Researcher: The target is the bacterial plasmid stabilization system protein: MKIRFLKPAQAEVDDAVLWYDSQSFGLGTQFLDDLDRAVRRIVSYPLSCPAIEPNLRRCLLSRFPYGLIYGVGADTIIVVAVSHLHREPRYWINRILNEGK

The starting binder is a nanobody, numbered sequentially along its chain: AVQLQASGGGFVQPGGSLRLSCAASGFTFDTYVVGWFRQAPGKEREFVSAIRIKYGKTYYADSVKGRFTISRDNSKNTVYLQMNSLRAEDTATYYCAATNSWEPLEPEYYDYWGQGTQVTVSS

Modelled complex:
């Protein structure tokens, strides 16, 4: 299955990488490594992470306080958000509506 | 139209070096992953290396770590694969490919493929 990030989710990855690199050299690369591991879990086992909405699931990163919010389509997994765990719940919910338009 | 042009293959002795180039056009270069794959006769196409252009994040197959270096030149929309300490088992046709999918390691996730360039390592 292919995996695609919505533009807002891509921007969240960009922001996380910039922020972690500003905190310590190489920390943004470590964040990307953790993200890569989470992506491999989702691609291998798309339905193993808990559902948080009727059509969305959340996969937690193991080392960083982030979750991947994603939906499973027929041939494609869509990452709606790369969410810091302390952000407002469901701030990403309207991204699905924009995708459907 | 997206185009990828691989070049720099050749004939080299074991222990030698080559540099492959993948010139890209027809897409926003920094939003893609560019990867190198290789295929020897009678074998499956296998992952060699990839670079996530936006972040400069690199990926290597275990068989090439420490010998090959992938790099990018965004001003030329070009990715390079520096191949050092070449061995007979590195002999293959090398292909560059590009994807906007997040997963960089599997050839089925790559949407655009260049023509191959032959690398032959023989004494």
């Amino acid at each position: 299955m292919k995996i695609r990030f919505l533009k807002p989710a891509q921007a969240e990855v960009d922001d996380a990488v910039l922020w972690y690199d500003s905190q310590s050299f190489g920390l943004g690369t470590q964040f990307l490594d953790d993200l890569d591991r989470a992506v491999r879990r989702i691609v291998s086992y798309p339905l193993s992470c808990p559902a948080i909405e009727p059509n969305l699931r959340r996969c937690l990163l193991s080392r960083f306080p982030y979750g991947l919010i994603y939906g499973v389509g027929a041939d494609t997994i869509i990452v709606v958000a790369v969410s810091h765990l302390h952000r407002e719940p469901r701030y990403w919910i309207n991204r699905i509506l924009n995708e459907g338009k | 139209a997206v185009q990828l042009q691989a070049s720099g293959g050749g004939f080299v002795q074991p222990g030698g070096s080559l540099r492959l180039s993948c010139a890209a056009s027809g897409f926003t270069f920094d939003t893609y992953v560019v990867g190198w794959f290789r295929q020897a006769p009678g074998k499956e196409r296998e992952f060699v290396s990839a670079i996530r252009i936006k972040y400069g994040k690199t990926y290597y197959a275990d068989s090439v770590k420490g010998r090959f270096t992938i790099s990018r030149d965004n001003s030329k929309n070009t990715v390079y694969l520096q191949m050092n300490s070449l061995r007979a088992e590195d002999t293959a046709t090398y292909y560059c490919a590009a994807t906007n999918s997040w997963e960089p390691l599997e050839p089925e996730y790559y949407d655009y493929w260049g023509q191959g360039t032959q690398v032959t390592v023989s004494s």

Modeller: Every structure and binding outcome here comes from computation rather than measurement.

Researcher: The binder's Glu108, in CDR3, has no steady contact with the target. How does Glu108Lys alter the interaction?

Modeller: It leaves the predicted interaction about the same. Lysine finds no steady partner either, which probably explains why reversing the charge matters so little. The starting design remains the current lead.

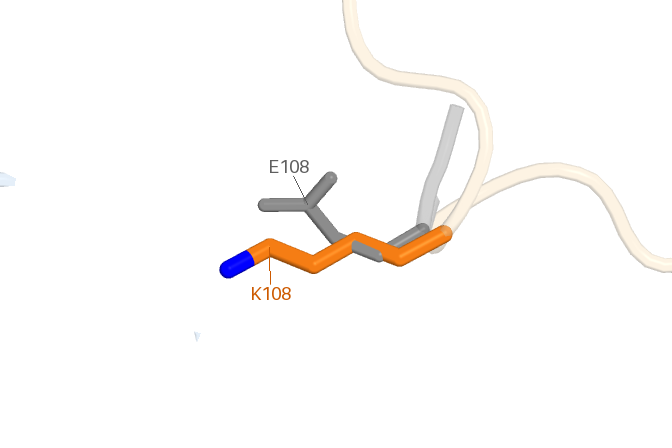
Glu108Lys, with the old side chain gray and the new one orange; target residues, blue in the close-ups, are too distant to appear here. Each close-up shows one of several predicted models, with close polar atoms joined by dashes; the text counts only contacts that most of the models share.

Researcher: Tyr59, in CDR2, rests against the target's Asp36 and hydrogen-bonds to it. Does Tyr59Asn weaken the interaction?

Modeller: Yes, it weakens the modelled interaction. Asparagine only grazes Asp36, probably because it is too short. The binder's Arg52 also loses its salt bridge to that residue, and its Tyr55 stops packing against target Val13 and Asp14. Tyr59 stays.

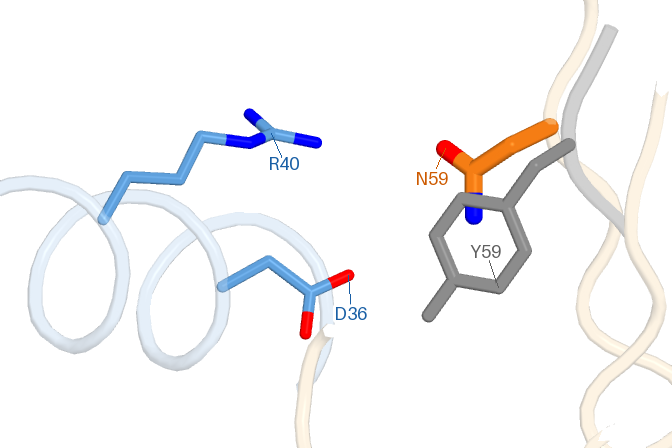
Tyr59Asn beside the target's Asp36 and Arg40.

Researcher: Is Tyr59Lys, replacing that same partner of target Asp36, an upgrade or a downgrade?

Modeller: A large predicted downgrade, so it is dropped. No reliable bound arrangement emerges, leaving no contacts to interpret. A positive charge alone seems unable to stand in for tyrosine's ring and hydroxyl.

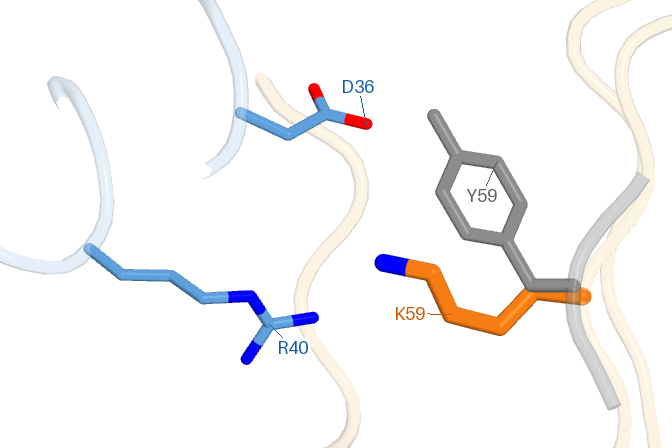
Tyr59Lys with the target's Asp36 and Arg40.

Researcher: In CDR3, Asn100 has no steady partner, while Tyr109 lies against the target's Met1 and Lys2 and hydrogen-bonds to the Met1 backbone. Could Asn100Asp/Tyr109Asp cost the binder some grip?

Modeller: No, the predicted grip tightens, and this variant becomes the current lead. Asp100 forms salt bridges with target Lys2 and Arg4 and packs against the latter, while Asp109 touches only Lys2. The binder's Lys57 takes over from Arg52 in bridging to target Asp36, and contacts with target Gln10 and Leu32 are lost by Tyr55 and Trp102, respectively. Negative charge probably suits this basic target strand, though neither edit can be credited alone.

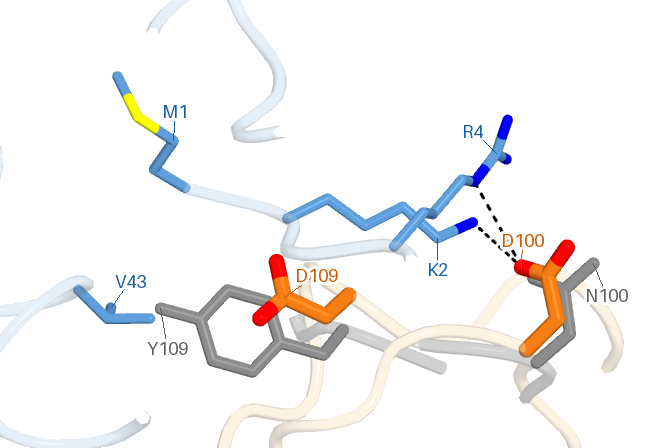
Asn100Asp/Tyr109Asp with the target's Met1, Lys2, Arg4 and Val43.

Researcher: Ser101 sits against the target's Lys2 and hydrogen-bonds to the backbone of its Ile3. What does Ser101Phe do to the interaction?

Modeller: The computed interaction is greatly diminished, so serine stays. The ring lies against target Lys2 and Arg4, but the hydrogen bond is gone, and the binder's Asp100 and Asp111 lose their salt bridges to Lys2. The added bulk probably disturbs this polar network.

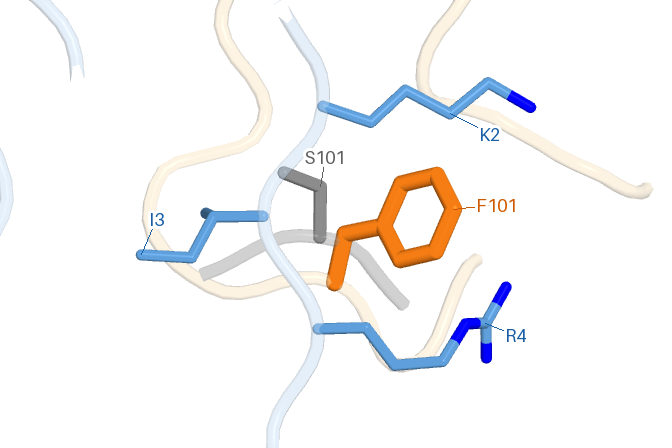
Ser101Phe beside the target's Lys2, Ile3 and Arg4.

Researcher: Does Ser101Tyr, replacing the same serine beside target Lys2 and Ile3, weaken binding?

Modeller: Yes, predicted binding weakens, and the edit is dropped. Tyrosine packs as phenylalanine does and gives up the same backbone bond and salt bridges. It does hydrogen-bond to target Arg4, which may explain the smaller setback.

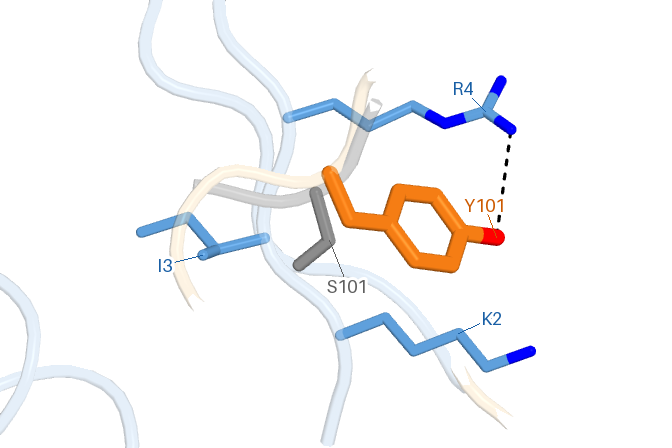
Ser101Tyr beside the target's Lys2, Ile3 and Arg4.

Researcher: Asp100 pairs with the target's Lys2 and Arg4. Is Asp100Phe an upgrade or a downgrade?

Modeller: A steep downgrade in the predictions. Phenylalanine still leans on Arg4 but cannot form salt bridges. The binder's Arg52 regains target Asp36 and its Trp102 regains target Leu32, without making up the loss. This suggests that the charge at position 100 matters, and aspartate stays.

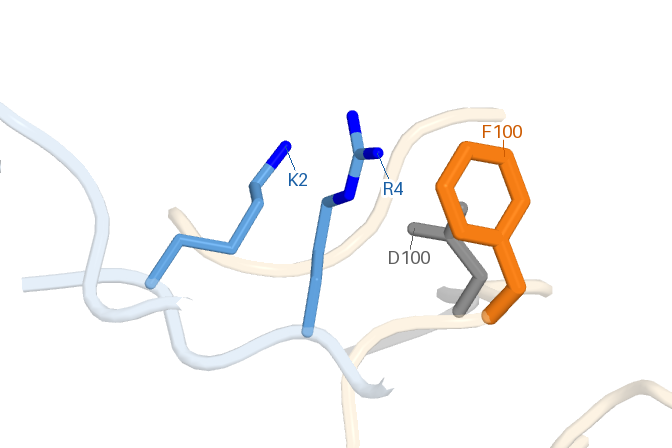
Asp100Phe with the target's Lys2 and Arg4.

Researcher: Glu103, also in CDR3, only brushes the target's Ile3, Val39 and Arg40. Could Glu103Ile cost some grip?

Modeller: Yes, the modelled grip loosens, so the current lead stands. Isoleucine packs against target Val39 and Arg40, and the binder's Trp102 and Leu105 gain packing too. However, Asp100 loses its salt bridge to target Lys2, and Asp109 its contact there. Extra packing on the helix seems to come at the expense of the strand.

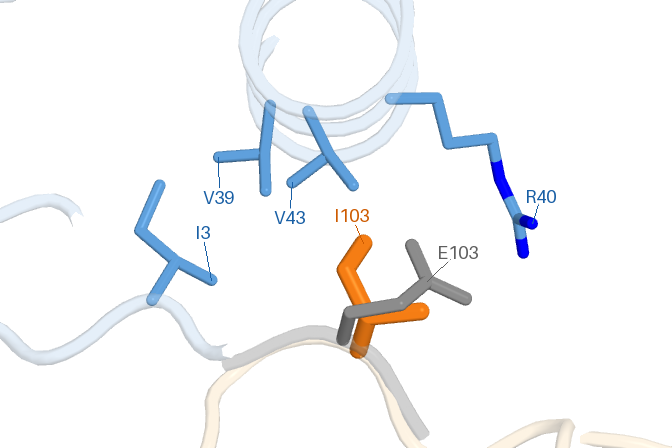
Glu103Ile among the target's Ile3, Val39, Arg40 and Val43.

Researcher: In CDR2, Lys57 lies along the target's Thr29 and Leu32 and forms salt bridges with its Asp33 and Asp36, the residue Tyr59 also holds. How does Lys57Asn/Tyr59Arg alter the interaction?

Modeller: It is predicted to be sharply diminished, and neither edit is kept. Asn57 hardly reaches target Leu32 and Asp36, and Arg59 sits near the like charge of target Arg40. The binder's Arg52 bridges to Asp36 again, but Asp100 and Asp109 let go of target Lys2. Lost charge pairing and new repulsion probably both contribute.

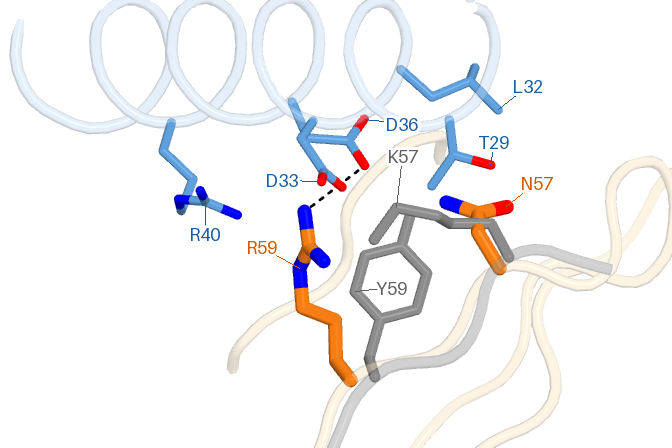
Lys57Asn/Tyr59Arg with the target's Thr29, Leu32, Asp33, Asp36 and Arg40.

Researcher: Trp102 pairs backbone to backbone with the target's Ile3, nestles against its Phe5, Leu35 and Val39, and hydrogen-bonds to its Asp36. Ser101 holds target Lys2 and Ile3. Does Ser101Trp/Trp102Val weaken the interaction?

Modeller: Yes, severely in the predictions, so the pair is dropped. Neither new residue makes steady contact, and the binder's Lys57, Asp100 and Asp109 lose contacts too. Tryptophan apparently cannot do the same job one position earlier, though the effects of these edits cannot be separated.

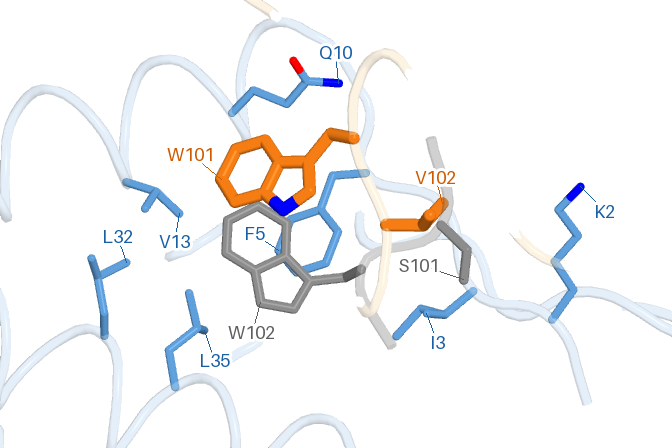
Ser101Trp/Trp102Val with target residues including Lys2, Ile3, Phe5, Leu32 and Leu35.

Researcher: Glu103 skims the target's Ile3, Val39 and Arg40, and Asp109 touches its Lys2. Is Glu103Ser/Asp109Tyr an upgrade or a downgrade?

Modeller: A predicted downgrade, leaving the current lead in place. Ser103 makes only glancing contacts, while Tyr109 recovers its original hold on target Met1. The salt bridges from Lys57 to target Asp36 and from Asp100 to target Lys2 disappear, which may outweigh that recovery. Either edit could be responsible.

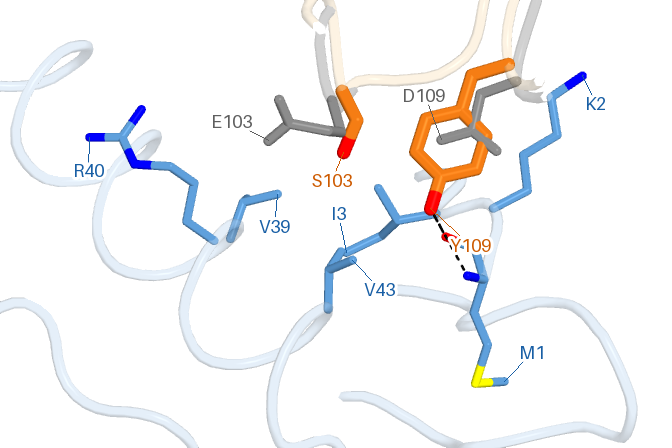
Glu103Ser/Asp109Tyr with the target's Met1, Lys2, Ile3, Val39, Arg40 and Val43.

Researcher: Could Ser101Val, replacing the serine bonded to the target's Ile3 backbone, cost some grip?

Modeller: Yes, the computed grip loosens greatly, and serine is retained. Valine touches target Lys2 and Arg4 but has no hydroxyl for that bond. The binder's Asp100 and Asp109 lose hold of Lys2, and its Glu103 comes near the like charge of target Asp36. Even a modest branched side chain seems to unsettle the loop.

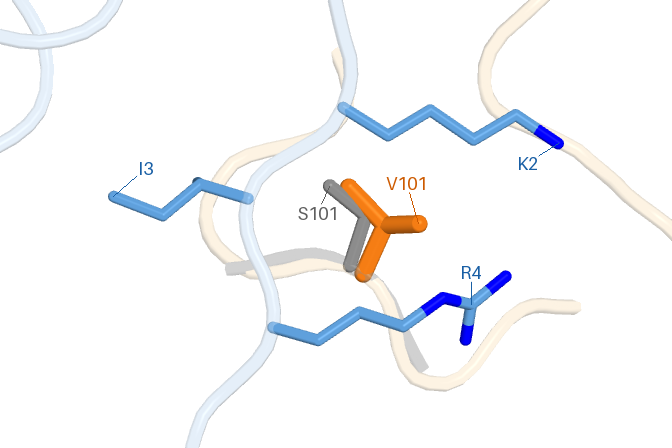
Ser101Val beside the target's Lys2, Ile3 and Arg4.

Researcher: In CDR2, Arg52 now only grazes the target's Asp36, while Lys54 packs and forms a salt bridge with its Asp14. How does Arg52Gly/Lys54Gln change the interaction?

Modeller: The predicted interaction is greatly diminished, and the variant is set aside. No dependable bound structure emerges, so contacts cannot explain the result. Removing positive charge opposite an acidic surface is a plausible cause, as is added flexibility from glycine.

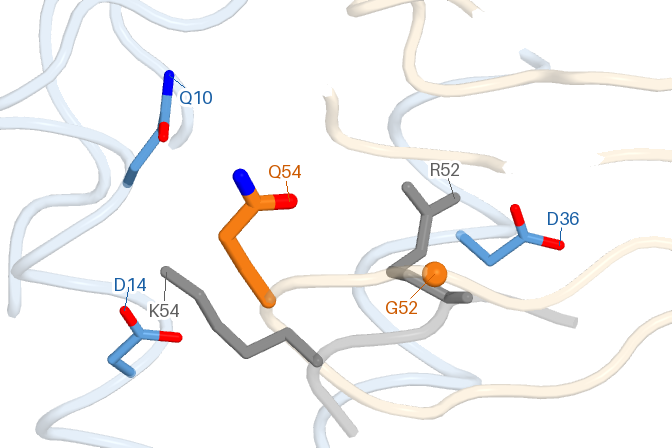
Arg52Gly/Lys54Gln with the target's Gln10, Asp14 and Asp36.

Researcher: Glu103 still has only faint contact with target Ile3, Val39 and Arg40. Does Glu103Asp weaken the interaction?

Modeller: No, the modelled interaction tightens, making this the current lead. Asp103 lightly touches target Ile3, Val39 and Val43, and the neighbouring Trp102 regains packing against target Leu32. Aspartate's own contacts do not explain the gain, but a shorter side chain with the same charge may let the loop settle better.

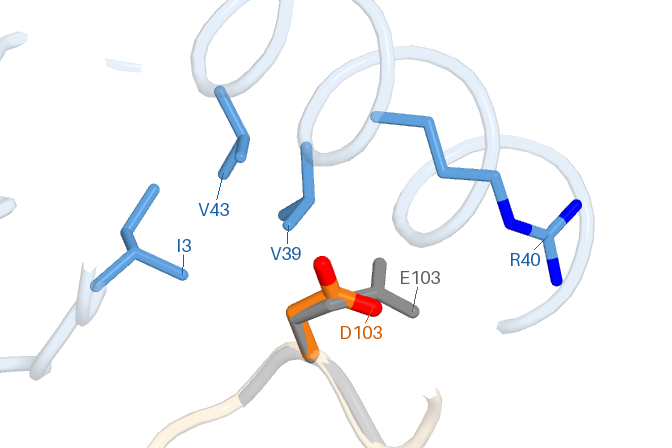
Glu103Asp among the target's Ile3, Val39, Arg40 and Val43.

Researcher: Ser101 keeps its contacts with target Lys2 and Ile3 in the current lead. Is Ser101Gln an upgrade or a downgrade?

Modeller: A computed downgrade, so it is not kept. Glutamine preserves those contacts, including the backbone hydrogen bond, but Asp100 loses its salt bridge to target Lys2, and Lys57 its bridge to target Asp36 and packing on Asp33. The position seems to need small size as well as hydrogen bonding.

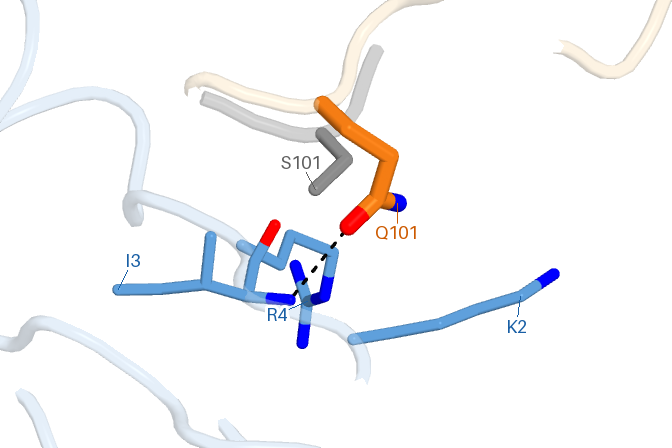
Ser101Gln beside the target's Lys2, Ile3 and Arg4.

Researcher: Lys54 rests against the target's Asp14 in a salt bridge. Could Lys54Arg cost the binder some grip?

Modeller: No, the grip is predicted to tighten, and the edit joins the current lead. Arginine keeps the Asp14 contacts and adds packing against target Gln10. Its longer reach and broad guanidinium group probably cover more of that helix while preserving the charge.

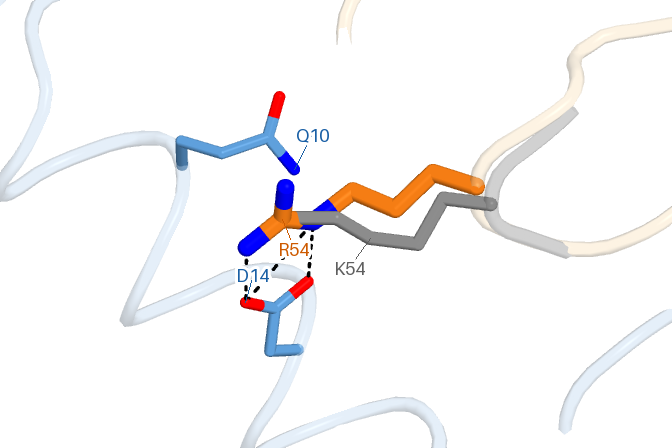
Lys54Arg with the target's Gln10 and Asp14.

Researcher: Next door, Tyr55 hydrogen-bonds to the target's Gln10 and Asp14 and packs against its Val13, Asp14, Val17 and Leu32. How does Tyr55Arg alter the interaction?

Modeller: The modelled interaction is much diminished, so tyrosine stays. Arginine forms a salt bridge with Asp14 and reaches target Leu18, but tyrosine's packing and its bond to Gln10 are lost. The binder's Arg54 and Lys57 also slip off target Gln10 and Thr29, respectively. This largely nonpolar patch probably suits a ring better than a charge.

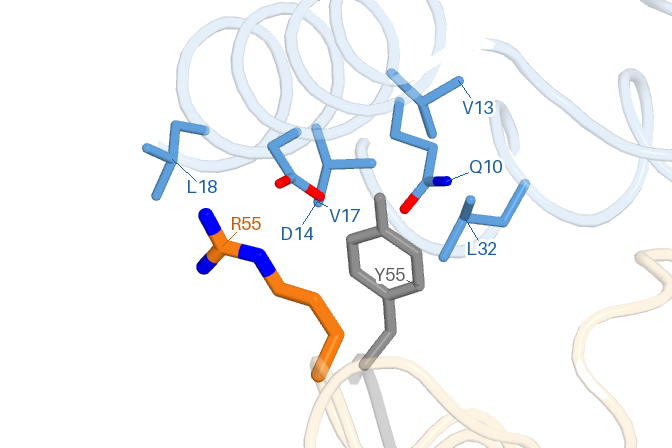
Tyr55Arg among the target's Gln10, Val13, Asp14, Val17, Leu18 and Leu32.

Researcher: Glu108 still lacks a steady target partner. Does Glu108Lys weaken the interaction in the current lead?

Modeller: No, the predicted interaction is essentially unaffected. Lysine just brushes target Met1, consistent with a position at the fringe of the interface. The edit is not carried forward.

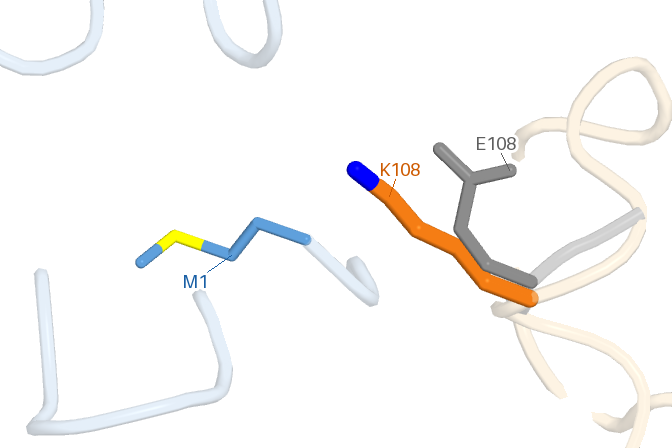
Glu108Lys near the target's Met1.

Researcher: Ser101 lies against target Lys2 and bonds to the Ile3 backbone. Is Ser101Asp an upgrade or a downgrade?

Modeller: A large downgrade in predicted binding, and it is dropped. Aspartate touches Lys2 without forming a salt bridge, and the backbone bond disappears. A likely reason is that a carboxylate cannot donate a hydrogen bond as serine's hydroxyl can.

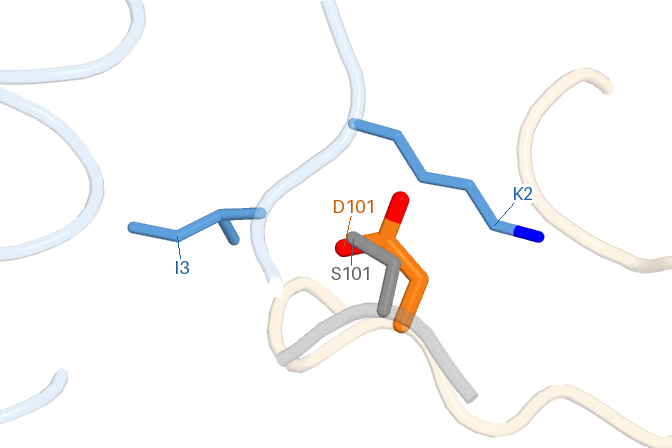
Ser101Asp beside the target's Lys2 and Ile3.

Researcher: Which design is best overall?

Modeller: The one carrying Lys54Arg/Asn100Asp/Glu103Asp/Tyr109Asp, which is predicted to bind far better than the start. Its interface is modelled with confidence, and there Asp103 also packs and forms a salt bridge with target Arg40.

Its sequence is: AVQLQASGGGFVQPGGSLRLSCAASGFTFDTYVVGWFRQAPGKEREFVSAIRIRYGKTYYADSVKGRFTISRDNSKNTVYLQMNSLRAEDTATYYCAATDSWDPLEPEDYDYWGQGTQVTVSS

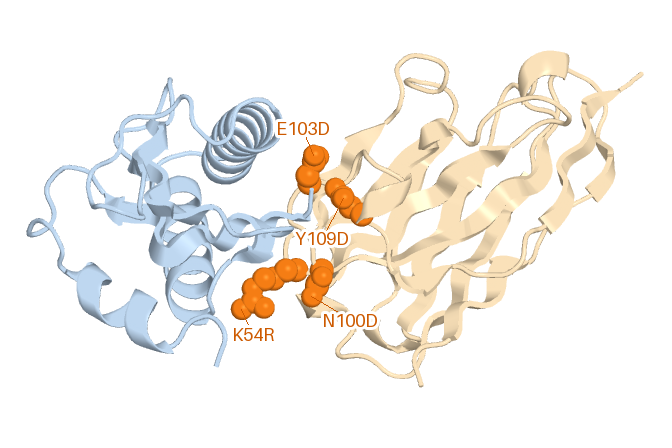
The whole final complex, with the target pale blue, the binder pale orange and the side chains that differ from the start as orange spheres.

Researcher: What does this target want from a binder?

Modeller: The predictions favor aromatic anchors flanked by complementary charges. In CDR2, that means Tyr55 on the target's Val13, Val17 and Leu32, and Tyr59 on its Asp36. Positive side chains face the acidic helices, with Arg54 at target Asp14 and Lys57 at target Asp33 and Asp36.

In CDR3, they favor Asp100 opposite the target's Lys2 and Arg4, with Asp109 and Asp111 nearby, a small hydrogen-bonding serine at 101 and a short acid at 103. Trp102 fills the nonpolar surface around target Phe5, Leu32, Leu35 and Val39. The case for Trp102, Lys57 and Asp109 rests on contacts and paired edits, and that for Asp111 on contacts alone.

They disfavor anything larger than serine at 101, replacing the tyrosines at 55 and 59 with positive or short polar side chains, stripping positive charge from CDR2, and trading the acids at 100 or 103 for hydrophobic bulk. Position 108 appears to accept either charge.